Binding a DUF2171 protein with a nanobody

This site poses a problem of mixed chemistry: its strands and loops set nonpolar side chains among polar groups, so a binder must cover greasy surface without stranding hydrogen-bond partners away from water. The target is a DUF2171 domain-containing protein from Deinococcus, possibly just one domain of it, and the binder is a nanobody. Nothing here has been made or tested; structures and binding effects alike are predictions.

Target sequence: MTYSDNDPHPDVQPGMEVVCSDSYVHGHVISTSGPYLQTTDPDGRAHHLPLSAVSHVDSQVHLNMTHQELINAL

Starting nanobody: QVQLVESGGGLVQAGGSLRLSCAASGSISNVYLMGWYRQAPGKERELVAAIVIKNGDTYYADSVKGRFTISRDNAKNTVYLQMNSLKPEDTAVYYCAAFARGYSGAYWGQGTQVTVSS

A model of the two together, with the target as the first chain:
Amino acid sequence: MTYSDNDPHPDVQPGMEVVCSDSYVHGHVISTSGPYLQTTDPDGRAHHLPLSAVSHVDSQVHLNMTHQELINAL
Amino acid sequence: QVQLVESGGGLVQAGGSLRLSCAASGSISNVYLMGWYRQAPGKERELVAAIVIKNGDTYYADSVKGRFTISRDNAKNTVYLQMNSLKPEDTAVYYCAAFARGYSGAYWGQGTQVTVSS
């Protein structure tokens, strides 16, 4: 096992679309920093989400919360 | 479709300056953010600077704050990266990026090489 095997989301990349568990589009990944994912939404607002909020990654980054839950947590 | 064309890269001595340009064309009305990323050999692509199209708000990597400035010419759909006080650690391929509403990824330019010699 290497350090990279312990990263639960090593495939999060800048530019990936971020979607909530109810399929609401939150925005795009701008960067990752430590335990956080920095996102921007289409209105240009930036958010810092914990990487623990990521459920899984495919062509998009899927959050483990709905849009309403995300609003309440921000 | 958005096309991004970078220019302005090159070889420069440490302490020097370069100015990169990125011209956006095509279906640009949905672009809400443009920025610069860089990738050095053996490293992941990292954010350098970004600018919000609507209001001009800017974001910078900690490693470049105070040295690099992103700006935009609204009339030309062009963003610039003014790079001052360059260090060998800034050596990388610099990519222009655009985020657009309704597109699941980013638009990327082909990249421009910046090489800073000590």

Numbering runs sequentially along each chain, without an antibody scheme. Residues belong to the binder unless marked as the target's. Each mutant is built from and compared with the current lead, initially the starting nanobody.

Problem. What do Y59F and G105A together do to predicted affinity?

Solution. They reduce it greatly. In the current lead, Tyr59 in CDR2 hydrogen-bonds to the backbone of target Gly44 and rests against target Ala46, while the backbone of Gly105 in CDR3 bonds to target His28. The mutant has no reliable pose, and either the lost hydroxyl or the added methyl could be responsible.

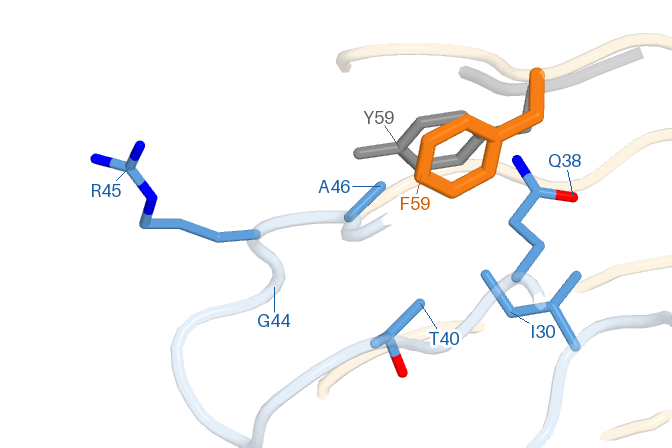
Y59F near target Gly44 and Ala46, with the old side chain gray, the new one orange and target residues blue. Throughout, dashed lines are the polar contacts of just the one model drawn; the text follows the consensus of the predictions, so the two can differ.

Problem. Is Y59H positive, negative or null for predicted affinity?

Solution. Negative. Histidine only grazes target Gly44 and Ala46, giving up tyrosine's hydrogen bond and packing. Its smaller ring probably falls short of this surface.

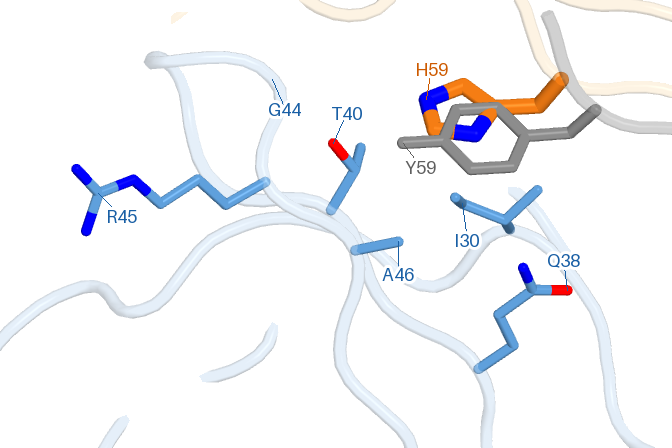
Y59H near target Ile30, Gly44 and Ala46.

Problem. Does F99A hurt modelled binding?

Solution. Yes, badly. Phe99 in CDR3 covers target Gly15, His28, Val29 and Ile30, whereas the alanine mutant cannot be placed with confidence. A methyl group is probably too little nonpolar bulk for this patch.

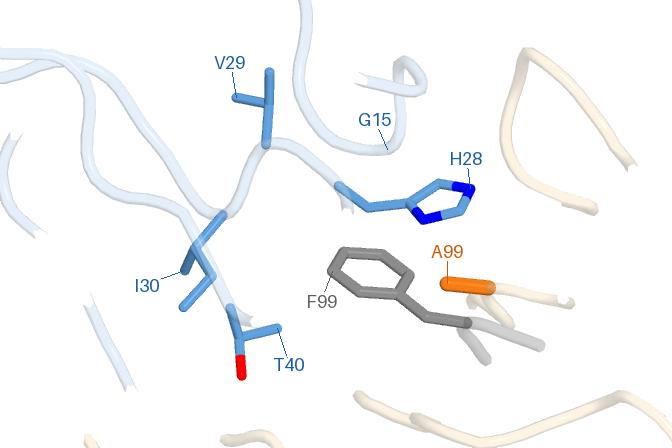
F99A beside target Gly15, His28, Val29 and Ile30.

Problem. What would you expect Y32L with Y103Q to do to binding strength?

Solution. Weaken it, according to the prediction. Tyr32 in CDR1 hydrogen-bonds to target His28 and lies against target His28, Asp41 and Pro42; leucine retains only the proline contact. In CDR3, Gln103 keeps tyrosine's backbone bond to target His28. Leu33 gains contact with target Ile30, but Tyr59 and Gly105 lose their hydrogen bonds and Phe99 leaves target Val29. The contacts cast suspicion on Y32L, though the pair does not isolate it.

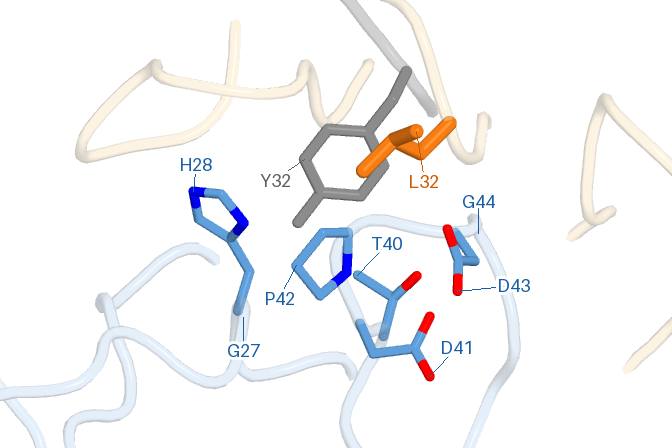
Y32L near target His28, Asp41 and Pro42.

Problem. Does F99Y impair predicted binding?

Solution. Yes, it does. Tyrosine keeps phenylalanine's packing and even adds hydrogen bonds to the backbone of target Gly15 and Val29, so the contacts alone do not explain the loss. Perhaps those bonds fail to repay the cost of taking a hydroxyl out of water.

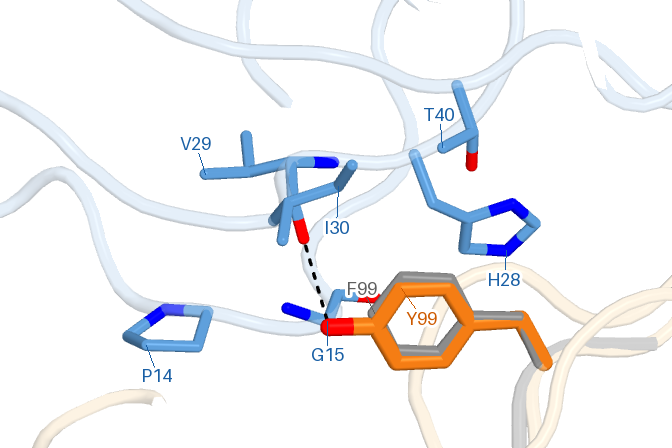
F99Y beside target Gly15, His28, Val29 and Ile30.

Problem. What does Y32S do to computed affinity?

Solution. It reduces it sharply, and no dependable pose emerges. Serine has a hydroxyl, but probably cannot carry it as far as tyrosine does or replace the ring lying against target His28, Asp41 and Pro42.

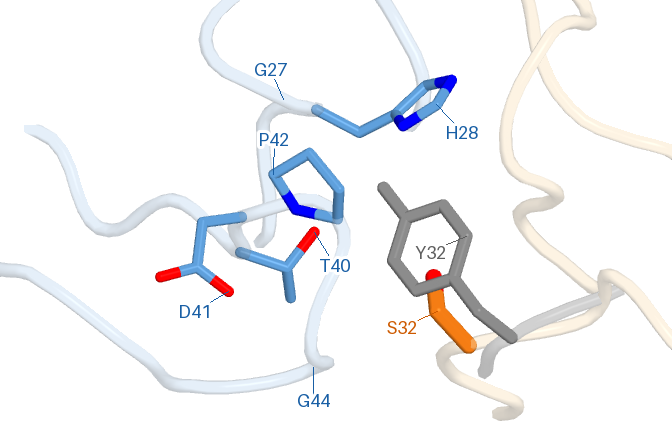
Y32S near target His28, Asp41 and Pro42.

Problem. How would you rate Y103F with G105D for predicted affinity: positive, negative or null?

Solution. Negative. Phe103 preserves the backbone bond to target His28. Asp105 loses glycine's bond to that residue and merely brushes target Gly15, Met16 and His28. An unpartnered carboxylate may be costly here, but the two changes cannot be separated.

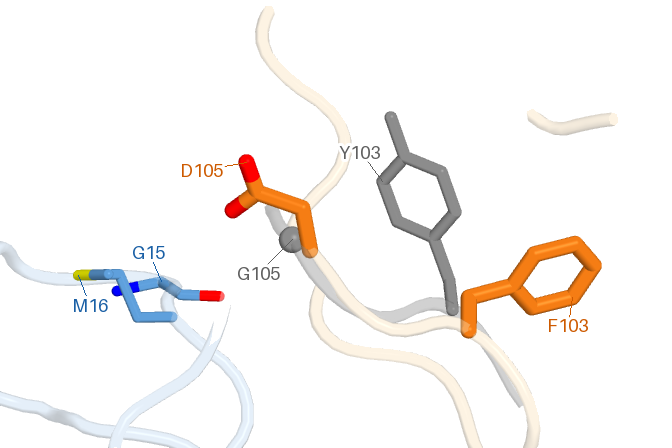
G105D and Y103F, with target Gly15 and Met16.

Problem. Does S104K hurt predicted binding?

Solution. No, it helps. This CDR3 position keeps its backbone-to-backbone hydrogen bond with target Glu17, and lysine's longer side chain now lies against target Gln60, a plausible source of the gain. Tyr32 also picks up a bond to the backbone of target Thr40. This mutant becomes the current lead.

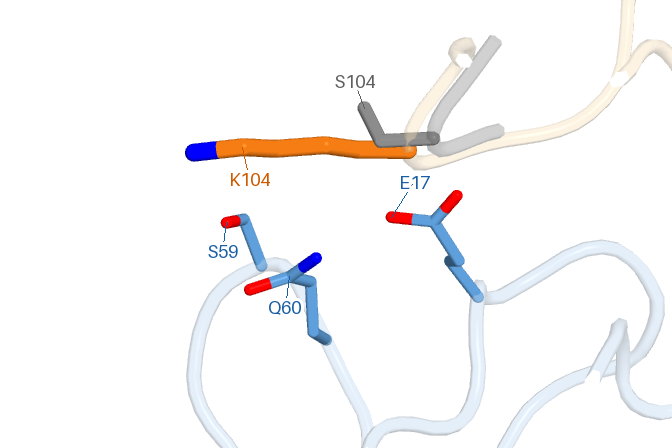
S104K beside target Glu17, Ser59 and Gln60.

Problem. What, if anything, should R101Y with G105T do to modelled binding strength?

Solution. Weaken it greatly. In the current lead, Arg101 in CDR3 rests on target Pro42 and the Gly105 backbone bonds to target His28. The mutant has no trustworthy pose, so the contacts cannot show whether replacing the flexible arginine or adding a branched threonine matters more.

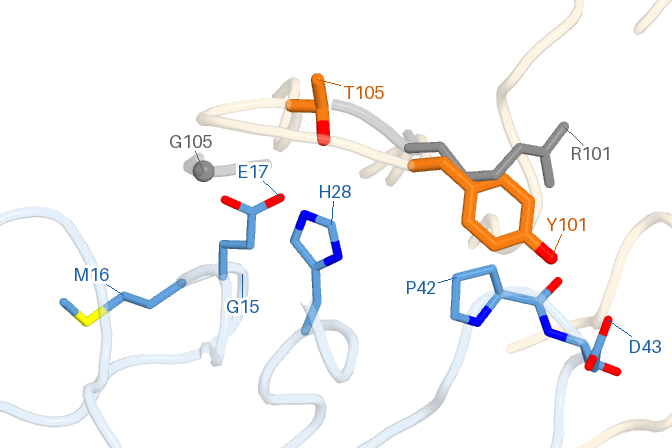
R101Y and G105T laid onto the earlier design's pose, near target Gly15, His28 and Pro42.

Problem. Do Y103H and G105H together impair computed binding?

Solution. No, they improve it. His103 keeps the backbone bond to target His28, while His105 trades glycine's bond for packing against target Ser59. Framework Trp108 gains contact with target Pro14. Meanwhile, Tyr32 loses bonds to the backbone of target His28 and Thr40, and Lys54 loses a salt bridge to target Asp43. The new packing may outweigh these losses, but neither histidine can be credited alone. Both carry forward into the current lead.

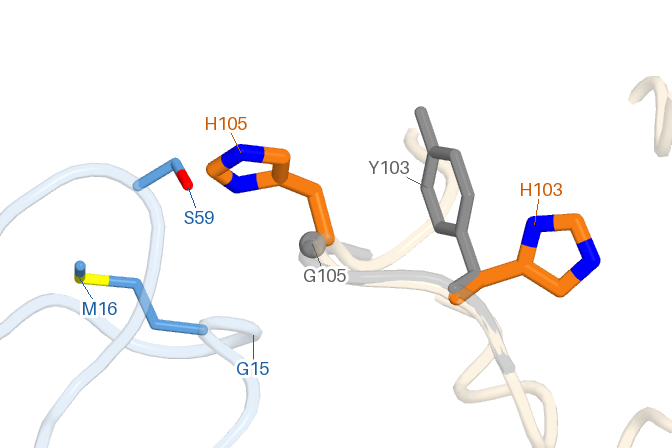
G105H and Y103H, with target Gly15, Met16 and Ser59.

Problem. What does K104A do to predicted affinity?

Solution. It reduces it. Alanine maintains the backbone bond with target Glu17 but loses the contact with target Gln60, suggesting that side-chain reach matters here.

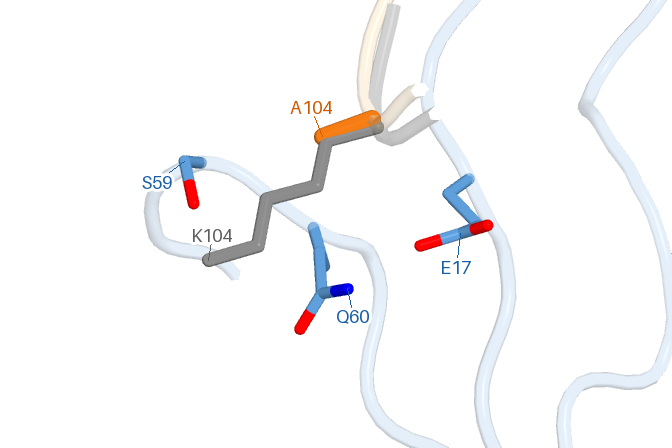
K104A beside target Glu17, Ser59 and Gln60.

Problem. Is Y32F positive, negative or null for modelled affinity?

Solution. Strongly negative. Phenylalanine packs against target His28, Thr40 and Pro42, but the hydrogen bond to target His28 and the contact with target Asp41 are gone. Framework Tyr37 gains packing with target Ile30, while Phe99 leaves target Val29. Taken with the serine mutant, this suggests that position 32 needs ring and hydroxyl together.

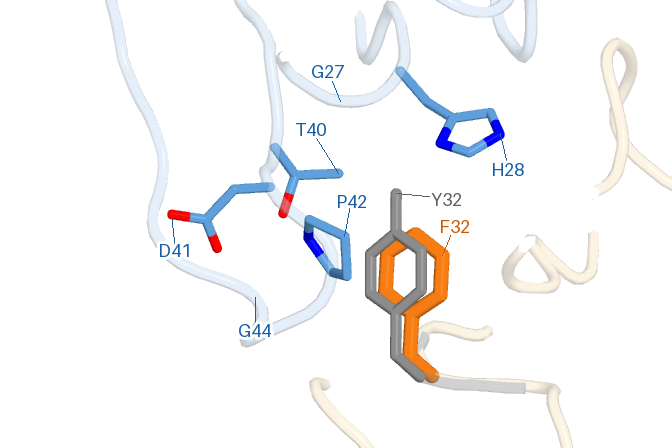
Y32F near target His28, Thr40, Asp41 and Pro42.

Problem. Does V52I hurt predicted binding?

Solution. No, it is essentially unchanged. At this CDR2 position, isoleucine sits against target Gly44 just as valine does, so its extra carbon seems to add little. Lys54 regains its salt bridge to target Asp43 without evident benefit, and the current lead keeps valine.

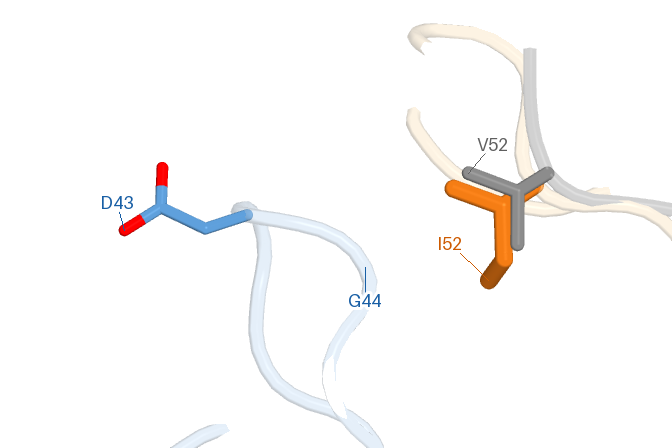
V52I beside target Asp43 and Gly44.

Problem. What would you expect K104R to do to binding strength?

Solution. Little or nothing, by prediction. Arginine preserves the backbone bond with target Glu17 and the packing against target Gln60, and adds a hydrogen bond to target Ser59. Either long, positive side chain appears to serve, and the extra bond may merely replace one to water. Lysine stays.

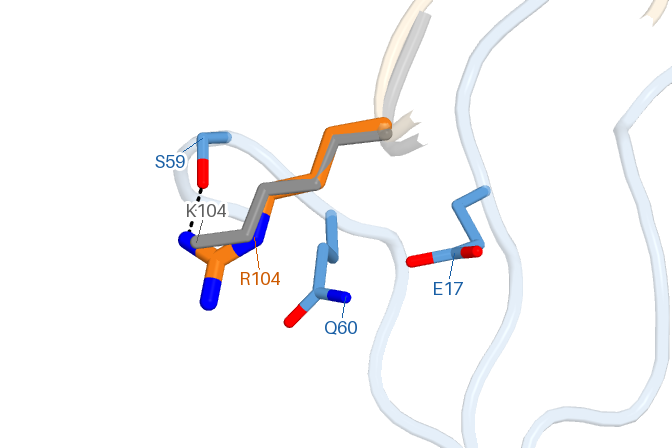
K104R beside target Glu17, Ser59 and Gln60.

Problem. Does F99I impair modelled binding?

Solution. No, it improves it. Isoleucine touches target Gly15 and His28 but gives up target Val29 and Ile30. Elsewhere, Tyr32 packs against target Thr40 and bonds to its backbone again, and the salt bridge from Lys54 to target Asp43 returns. A more compact side chain that is still substantial and nonpolar may let its neighbors settle better. The change joins the current lead.

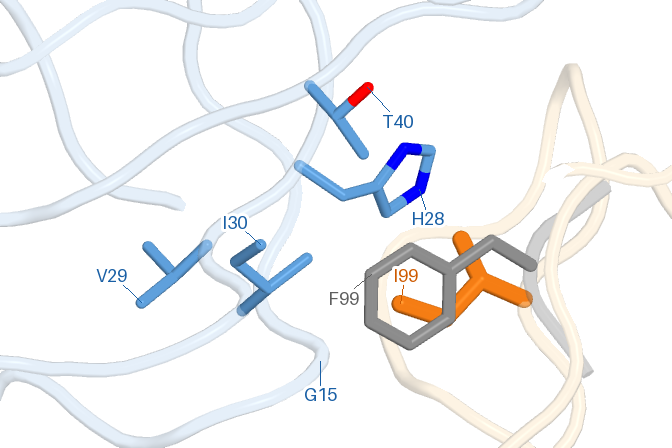
F99I beside target Gly15, His28, Val29 and Ile30.

Problem. What does K104S do to computed affinity?

Solution. It reduces it. Serine keeps the backbone bond with target Glu17 and touches target Ser59, but no longer reaches target Gln60. Lysine's advantage thus holds with the other changes in place, probably through its length and perhaps its charge.

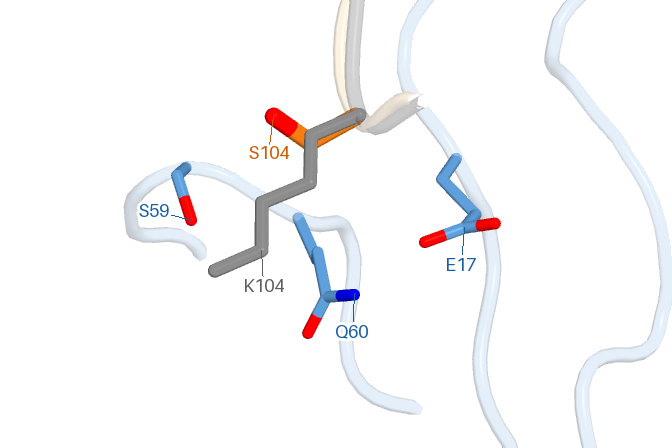
K104S beside target Glu17, Ser59 and Gln60.

Problem. How would you rate G102R for predicted affinity: positive, negative or null?

Solution. Negative. Like glycine at this CDR3 position, arginine hardly meets target Glu17, so no salt bridge forms, and Tyr59 loses contact with target Ile30. The contacts explain little, though the loop may depend on glycine's flexibility.

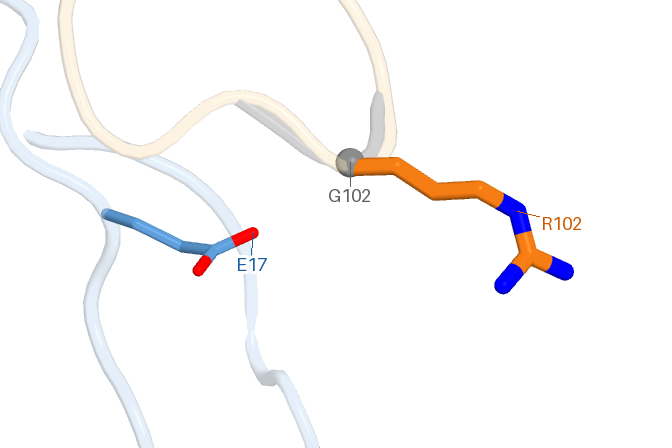
G102R near target Glu17.

The best design overall carries F99I, Y103H, S104K and G105H. It is predicted to bind far better than the starting nanobody, and its interface is modelled with confidence.

Final nanobody: QVQLVESGGGLVQAGGSLRLSCAASGSISNVYLMGWYRQAPGKERELVAAIVIKNGDTYYADSVKGRFTISRDNAKNTVYLQMNSLKPEDTAVYYCAAIARGHKHAYWGQGTQVTVSS

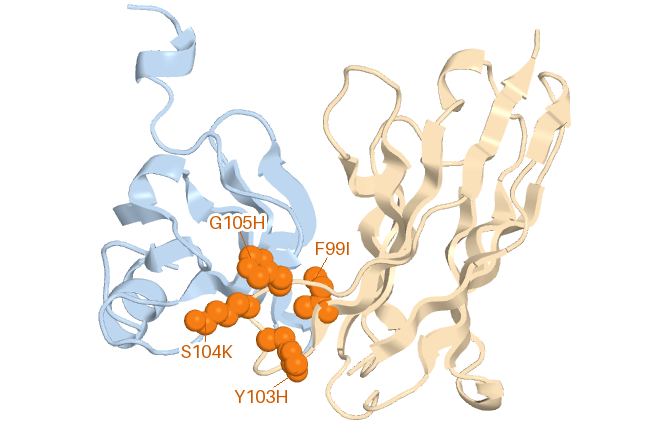
The final complex, with the target pale blue, the binder pale orange and side chains that differ from the start as orange spheres.

For this target, the predictions favor a binder that surrounds target His28. Position 32 wants tyrosine, with both ring and hydroxyl, and position 99 wants a substantial nonpolar side chain, isoleucine being the best tried. Position 104 favors a long, positive lysine or arginine that reaches target Gln60, and histidines at 103 and 105 are favored as a pair. Tyr59 is worth keeping against target Ile30 and Ala46, while position 52 accepts valine or isoleucine. The final model also has backbone bonds from residues 103, 104 and 106 to target His28, Glu17 and Gly15, respectively, and framework contacts around target Pro14, Ile30 and Ser31.

The predictions argue against phenylalanine or serine at 32, histidine at 59, alanine or tyrosine at 99, arginine at 102 and short side chains at 104. Alanine, aspartate and threonine at 105 appear only in losing pairs, so they remain suspects. An added hydrogen bond is not enough to justify a change here, since neither F99Y nor K104R improves predicted binding.